# Side-chain swaps in a minibinder against biotin carboxyl carrier protein

The target is the biotin carboxyl carrier protein of acetyl-CoA carboxylase from Alphaproteobacteria.

Target sequence: MFGFNIDKIVKQLNKLLDETGLTEIEYQVRGKKIKVSRNIPPQQSQFLKTETRTEKSQLPKDHKNAITSPMVGTIYLGNDPKSEPFVKPGDKIQKGQALLIIEAMKTMNPINAPRAGTVTKILVKNEQPVEFGEELLLIE

Starting binder sequence: SNYLSEEEIDRMVEEVLEKEKRRVRKKIKRGGKRLIFLVNISMEHEEQLRLRFMRLVRKLMKFLKEQGRKFDVFASLNADYAQILIVIEN

The predicted pose of the binder on its target:
């Protein structure tokens, strides 16, 4: 990575927080994860994109196409009930693209595509409560 | 190589910004207690993605402050993509 300097990047992100009032930025590169924040009490924020999957090795191989919930919460498929979802069946998606949001304890948690692919089915409805491990959508 | 000019990056920032401004204004007008907006961007080169992300966040935060509502913004950035999650209490 040409021109990479972690100290410079952190400085740039800190300046951005100060200038804009943004609470927190999670930065990840080269396997390192860095949180830049403005000393806000923990109840106001959560790290984005922490995906904890069940470590059950007994999962059928065909279930690798399912994206499951990493937490108990409420599903948001779009900006409001009457809007189009963030994604719909047939959409081509890129690795890291947000597919839906789970709200847990007033914290919004985007669920991102683990790889590029195509959404084949959405298994949940907007504002639906979900359990840990519940299947949310299928991708191929 | 797929390096973009500064002008192309600025154009991409403005396109996303104007789209999101319209969505935010429309949803605030419609009502609802909590409005959620998710902005995704991606670019091939991490340095240009970071530049685009920072420019977009600056302009977006300025716009959100002008709306006169309580809001929270959460951002994530890696080598491949950036996300900006906006929550507005309407």
């Amino acid at each position: 990575m040409f021109g990479f300097n972690i100290d410079k990047i952190v400085k740039q992100l800190n300046k951005l927080l100060d200038e804009t009032g943004l609470t927190e930025i999670e930065y990840q590169v080269r396997g390192k994860k860095i949180k830049v924040s403005r000393n806000i009490p923990p109840q106001q924020s959560q790290f984005l994109k922490t995906e904890t999957r069940t470590e059950k090795s007994q999962l059928p191989k065909d279930h690798k196409n399912a994206i499951t919930s990493p937490m108990v919460g409420t599903i948001y498929l779009g900006n409001d009930p009457k809007s189009e979802p963030f994604v719909k069946p047939g959409d081509k998606i890129q690795k890291g693209q947000a597919l839906l949001i789970i709200e847990a304890m007033k914290t919004m948690n985007p669920i991102n595509a683990p790889r590029a692919g195509t959404v084949t089915k959405i298994l949940v409805k907007n504002e639906q409560p979900v359990e840990f491990g519940e299947e949310l959508l299928l991708i191929e | 190589s797929n390096y973009l000019s500064e002008e192309e990056i600025d154009r991409m920032v403005e396109e996303v910004l104007e789209k999101e401004k319209r969505r935010v204004r429309k949803k605030i007008k419609r009502g609802g207690k909590r409005l959620i907006f998710l902005v995704n961007i991606s670019m091939e080169h991490e340095e240009q993605l970071r530049l685009r992300f920072m420019r977009l966040v600056r302009k977006l935060m300025k716009f959100l402050k002008e709306q006169g509502r309580k809001f929270d913004v959460f951002a994530s950035l890696n080598a491949d993509y950036a996300q900006i999650l906006i929550v507005i209490e309407n």

All structures and effects described here are computed predictions, unconfirmed by experiment.

## 1. Arg50→Phe

According to the structural model, Arg50→Phe decreases binding to the target. In the starting design, Arg50 of the binder's second helix lies against target Ile9 and hydrogen-bonds to target Gln12. A phenyl ring cannot supply that bond, which may account for the loss, but the candidate's pose is too uncertain to read. The starting design remains the current lead.

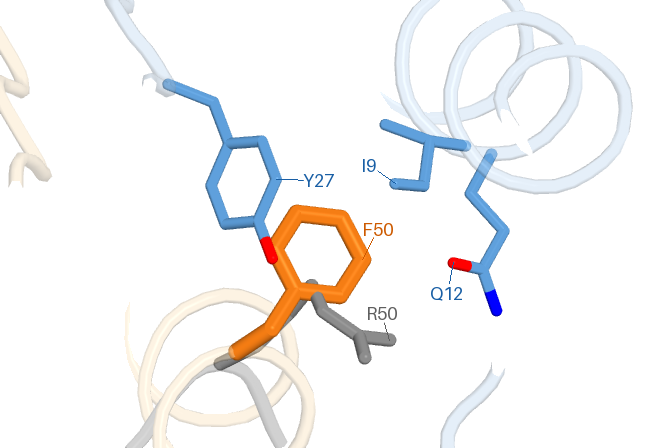
Arg50→Phe, with the old side chain in gray, the new one in orange, and target Ile9, Gln12 and Tyr27 in blue. These views use one predicted model apiece and draw its polar contacts as dashes; the discussion ignores those that don't recur across predictions.

## 2. Asp10→Glu

Once Asp10→Glu is introduced, the design is predicted to bind about as tightly as before. Neither acid at this position in the first helix keeps a steady contact with the target. Elsewhere, binder Phe37 meets target Asn79 and binder Val73 pairs its backbone with target Glu24, without evident benefit. The swap is not kept.

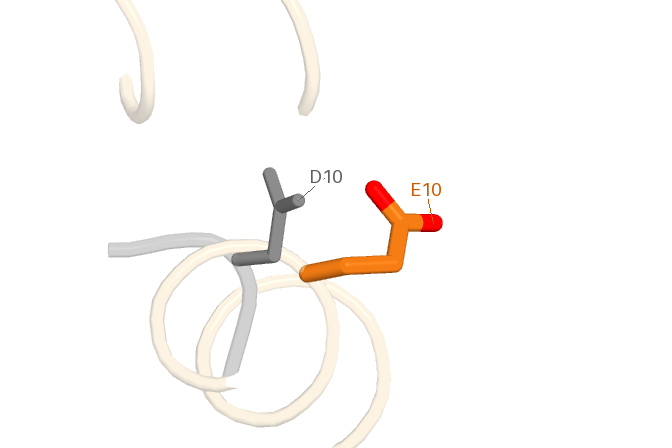
Asp10→Glu, with no target residue near enough to be drawn.

## 3. Ala75→Tyr

Ala75→Tyr makes predicted binding much weaker. Ala75, in the binder's second strand, pairs backbone to backbone with target Glu26. The tyrosine candidate cannot be placed reliably on the target. A reasonable inference is that the close approach of the two strands leaves room only for a small side chain. Alanine stays.

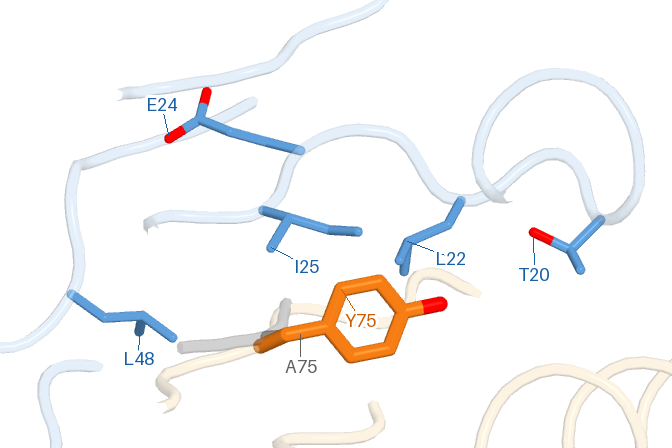
Ala75→Tyr laid onto the earlier design's pose, with target residues including Leu22, Glu24 and Ile25.

## 4. Gln83→Asn

According to the structural model, Gln83→Asn increases binding to the target. Gln83, in the binder's third strand, hydrogen-bonds to target Asn112. Asparagine, one methylene shorter, bonds instead to the backbone of target Gly96 and Ala98 and rests against Ala98. The shorter amide probably suits this stretch of backbone better and has less flexibility to lose on binding. This candidate becomes the current lead.

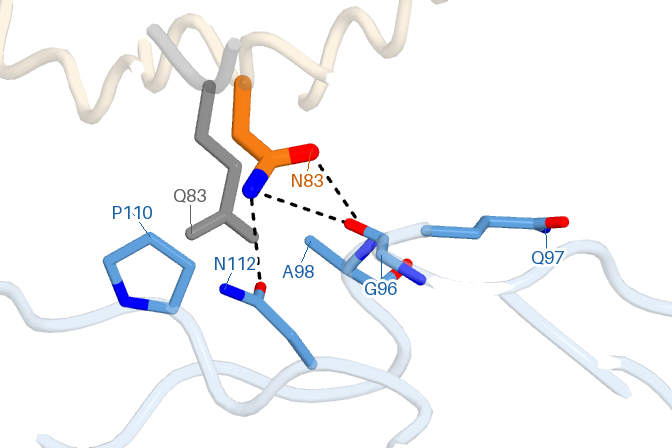
Gln83→Asn with target Gly96, Gln97, Ala98, Pro110 and Asn112.

## 5. Phe74→Lys

Once Phe74→Lys is introduced, the design becomes a tighter binder in the prediction. Phe74, in the binder's second strand, only grazes target Leu22, Glu24 and Met108. Lysine lies along target Glu24 and hydrogen-bonds to target Asn109 and the backbone of Met108.

A flexible chain ending in an amine seems better matched to these polar surroundings than a ring. Although binder Ile36 loses a backbone hydrogen bond to target Asn79, the swap joins Gln83→Asn in the current lead.

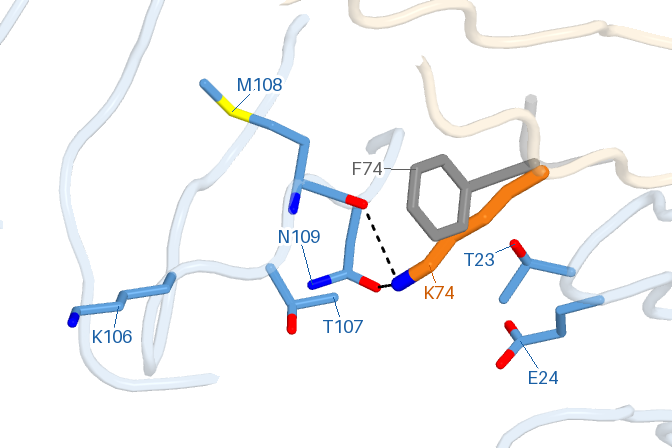
Phe74→Lys with target residues including Glu24, Met108 and Asn109.

## 6. Arg50→Leu

Arg50→Leu is predicted to make binding much weaker. Leucine gives up arginine's contact with target Ile9 and its hydrogen bond to Gln12, merely brushing target Gln12 and Leu13. Binder Lys27, Glu46 and Phe53 also lose contacts with target Ser83, Tyr27 and Leu16, respectively, and a new backbone bond between binder Ala79 and target Gln28 does not compensate. Leucine apparently lacks the reach and polar tip this site calls for, and it is not adopted.

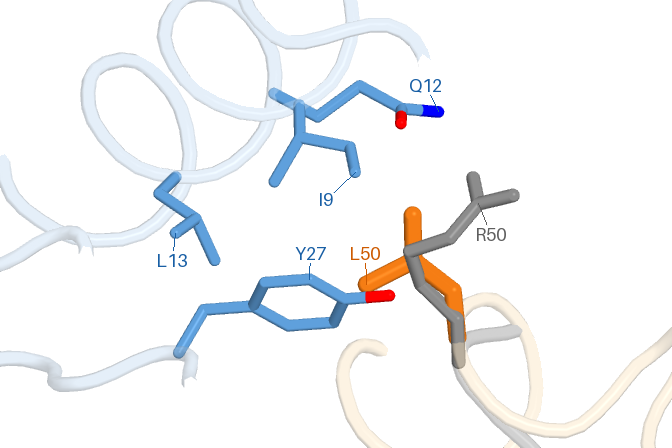
Arg50→Leu with target Ile9, Gln12, Leu13 and Tyr27.

## 7. Arg23→Lys

According to the structural model, Arg23→Lys increases binding to the target. Both side chains at this first-helix position only skim target Asn79, so local contacts do not explain the gain.

The differences lie elsewhere. Binder Leu35 now meets target Asp80, and binder Ile36 touches target Phe86 and recovers its backbone hydrogen bond to Asn79, while binder Lys27 loses its salt bridge with target Asp80. The binder's first strand may therefore sit better. The swap is carried forward with those at positions 74 and 83.

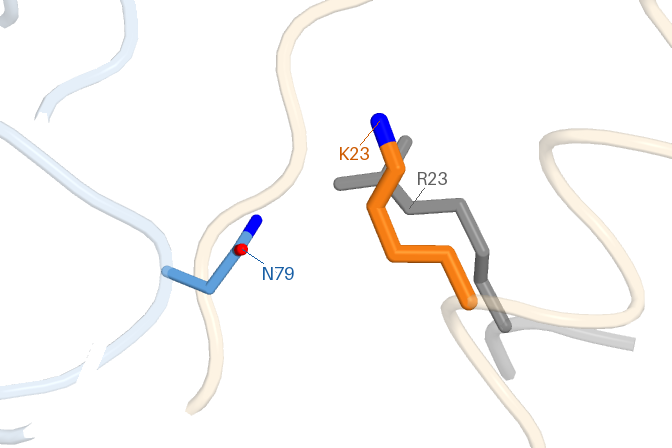
Arg23→Lys with target Asn79.

## 8. Arg34→Val

Once Arg34→Val is introduced, the design is expected to be a much weaker binder. Arg34, in the binder's first strand, forms a salt bridge with target Glu103, hydrogen-bonds to target Tyr76 and leans on target Met108. Valine, short and uncharged, holds no steady contact, and the binder shifts on the target. The arginine appears to be an anchor that uses both its charged head and its aliphatic stem. The current lead retains it.

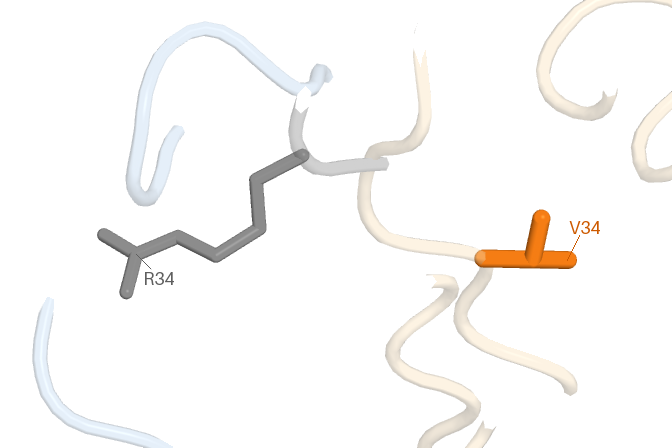
Arg34→Val, with the old binder laid onto the new pose and no target residue near enough to be drawn.

## 9. Leu85→Phe

Leu85→Phe makes computed binding much weaker. Either side chain at this third-strand position contacts target Ile101 and Met108. With phenylalanine, however, binder Leu35 parts from target Asp80, and binder Lys27 and Ile36 lose contacts with target Asn79, although Lys27 regains its salt bridge. The larger, rigid ring may prop the surfaces apart even while keeping its own partners. The candidate is set aside.

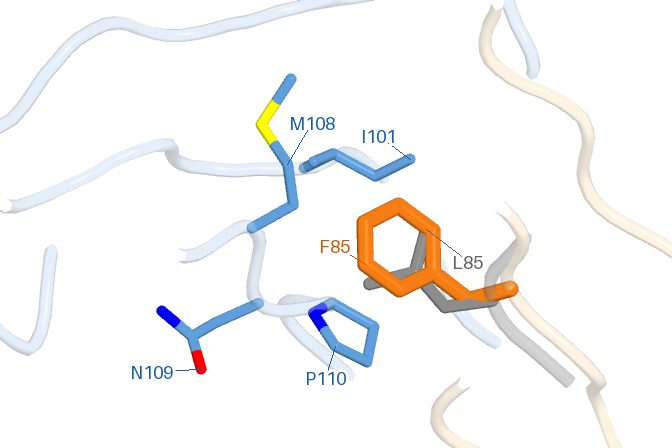
Leu85→Phe with target Ile101, Met108, Asn109 and Pro110.

## 10. Glu46→Asp

According to the structural model, Glu46→Asp decreases binding to the target. Glu46, in the binder's second helix, hydrogen-bonds to target Tyr27, whereas aspartate finds no steady partner. Backbone bonding between binder Ile36 and target Asn79 is also lost. Since the charge is unchanged, the likely cause is the shorter reach. Glutamate stays.

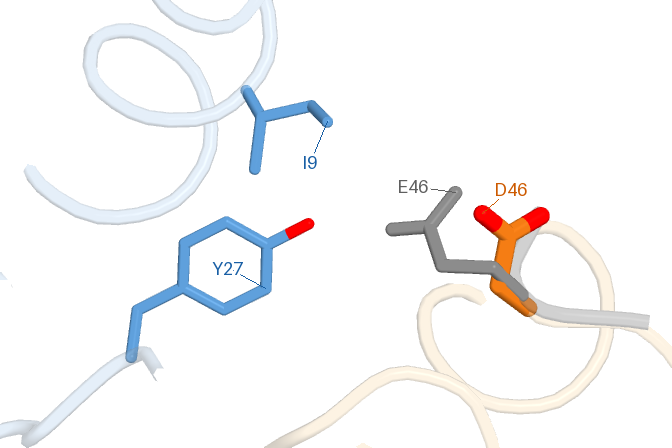
Glu46→Asp with target Ile9 and Tyr27.

## 11. Ala75→Lys

Once Ala75→Lys is introduced, the design is predicted to bind far more weakly. In the current lead, the backbone of binder Ala75 pairs with target Glu24 and Glu26. With lysine, as with tyrosine, no dependable pose emerges. Such different side chains giving the same result suggests that bulk is the obstacle. The swap is dropped.

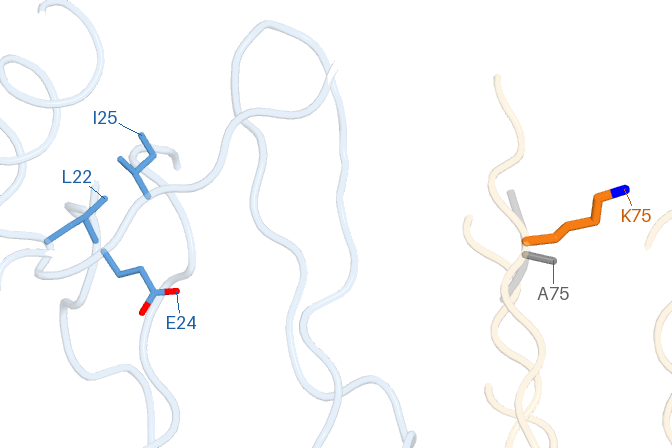
Ala75→Lys with target Leu22, Glu24 and Ile25.

## 12. Arg50→Tyr

Arg50→Tyr makes modelled binding much weaker. The new ring settles against target Tyr27 in place of arginine's partners, Ile9 and Gln12, and binder Glu46 loses its hydrogen bond to that same Tyr27. Tyrosine has a polar tip, but on a rigid frame. Together with the phenylalanine and leucine results, this suggests that the site favors length, flexibility and hydrogen bonding combined, and perhaps positive charge. The current lead is unchanged.

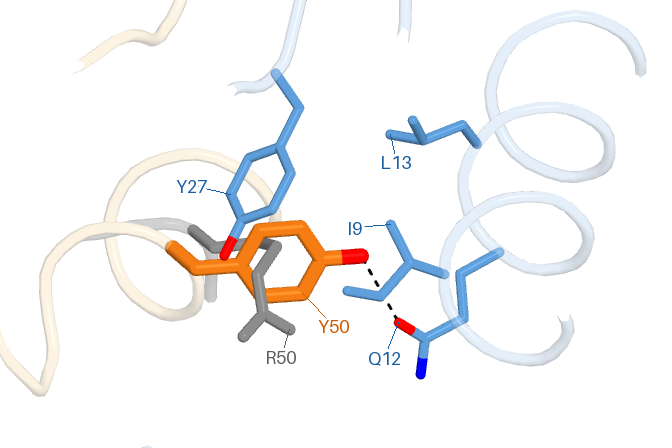
Arg50→Tyr with target Ile9, Gln12, Leu13 and Tyr27.

## 13. Lys27→Met

According to the structural model, Lys27→Met leaves binding to the target essentially unaffected. Lys27, in the binder's first helix, touches target Asn79 and hydrogen-bonds to target Ser83. Methionine forgoes the bond but lies against target Asn79 and Asp80. Either the bond contributes little or the added packing offsets its loss. The current lead keeps lysine.

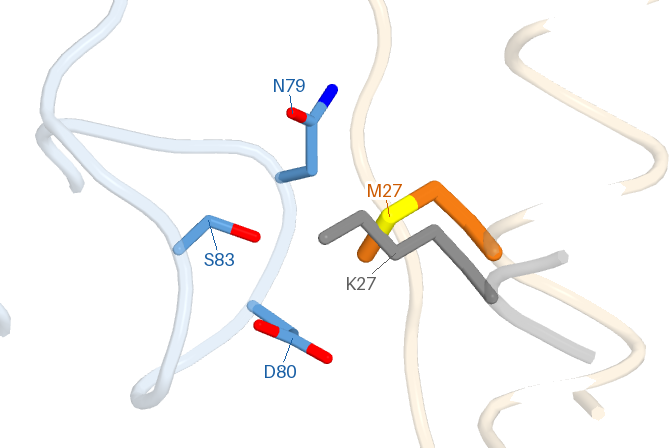
Lys27→Met with target Asn79, Asp80 and Ser83.

## 14. Leu38→Tyr

Once Leu38→Tyr is introduced, the design becomes a much weaker binder in the model. Leu38, in the binder's first strand, sits in a nonpolar patch formed by target Phe86, Ala98 and Ile101. Tyrosine loses Ile101 while reaching target Pro110 and hydrogen-bonding to target Asn112. Binder Lys27, Leu35 and Ile36 all lose packing contacts. The new bond seems to come at the expense of the surrounding fit, and leucine is retained.

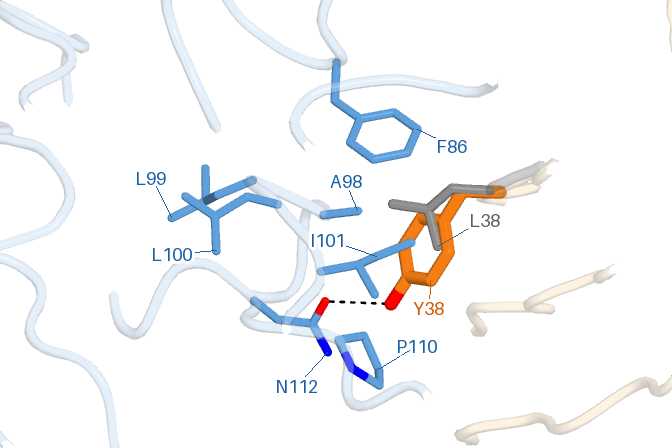
Leu38→Tyr with target residues including Phe86, Ala98, Ile101, Pro110 and Asn112.

## 15. Phe37→His

Phe37→His makes predicted binding weaker. Phe37, also in the binder's first strand, rests on target Asn79, which histidine scarcely reaches. The neighboring binder residues are affected too: Leu35 leaves target Asp80, and Ile36 loses its backbone pairing with target Asn79. The larger, less polar ring probably helps hold the strand against this target loop. The swap is not kept.

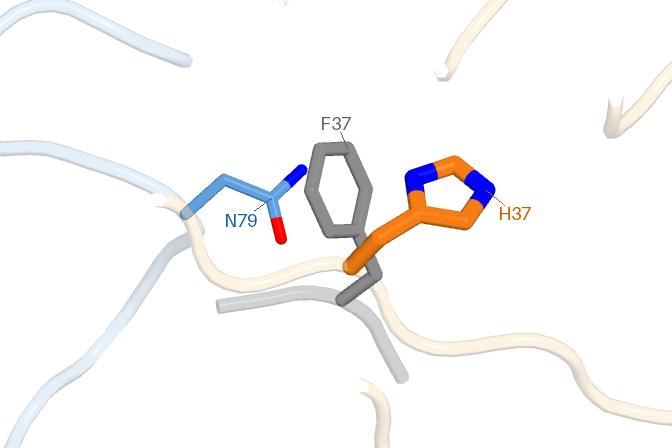
Phe37→His with target Asn79.

## 16. Leu77→Arg

According to the structural model, Leu77→Arg greatly decreases binding to the target. Leu77, in the binder's second strand, pairs its backbone with target Glu26 and Gln28 and presses against target Tyr27. Arginine preserves all of this and adds a hydrogen bond to Tyr27.

Binder Glu46, however, trades its own bond to Tyr27 for a salt bridge with target Arg30, and binder Phe53 and Asn78 lose touch with target Leu16 and Gln28, respectively. A long, charged side chain plausibly unsettles a site better filled by a compact nonpolar one. Leucine stays.

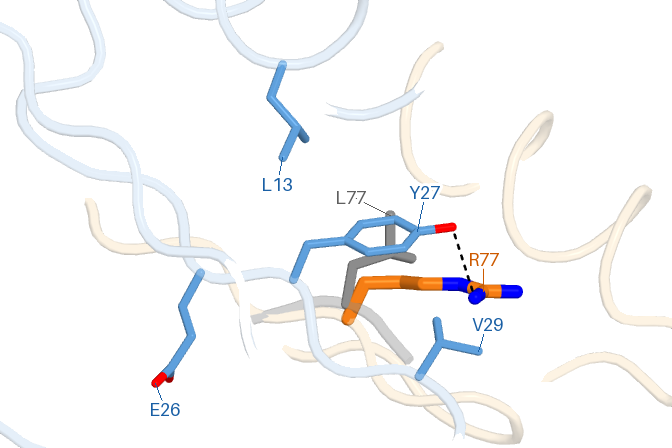
Leu77→Arg with target Leu13, Glu26, Tyr27 and Val29.

## The highest-ranked design

The best candidate carries Arg23→Lys/Phe74→Lys/Gln83→Asn and is predicted to bind much more strongly than the starting design.

Final binder sequence: SNYLSEEEIDRMVEEVLEKEKRKVRKKIKRGGKRLIFLVNISMEHEEQLRLRFMRLVRKLMKFLKEQGRKFDVKASLNADYANILIVIEN

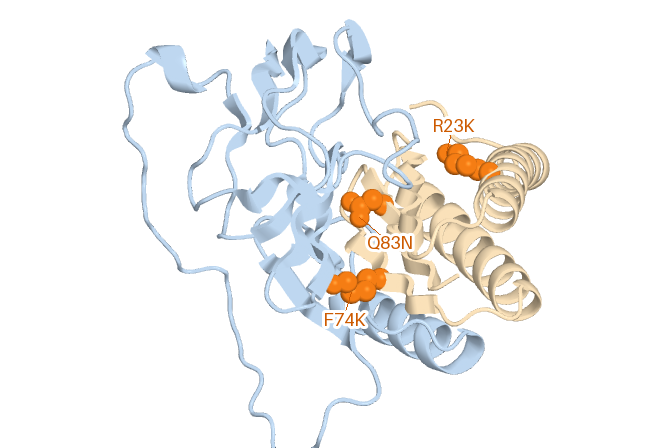
The whole final complex, with the target in pale blue, the binder in pale orange and the side chains that differ from the start as orange spheres.

## What the target asks of a binder

The predictions favor a binder strand paired closely with target Glu24 to Gln28, carrying a small alanine at position 75 and a nonpolar leucine at 77. On the binder's second helix they favor long polar side chains, with Arg50 reaching target Gln12 and Glu46 reaching target Tyr27. Binder Phe53, Met54, Val57 and Met61 cover the surface around target Leu16 and Leu22, though no swap tests them.

Against the target's nonpolar patch of Phe86, Ala98, Ile101 and Met108, the model prefers leucines at binder positions 38 and 85. Nearby, it favors binder Arg34 opposite target Glu103 and binder Phe37 against target Asn79.

Lysine is preferred at binder position 74 and the short amide of asparagine at 83. In the final complex, Lys74 keeps its bond to the backbone of target Met108, whereas Asn83 shows only its packing against target Ala98, so its hydrogen bonds are less certain. The preference for binder Lys23 appears indirect, and positions 10 and 27 tolerate the swaps tried.

The predictions argue against bulk at binder position 75, aromatic rings at 38, 50 and 85, shorter side chains at 34, 46 and 50, histidine at 37 and arginine at 77. They also disfavor an added hydrogen bond when it comes with a loss of the surrounding packing.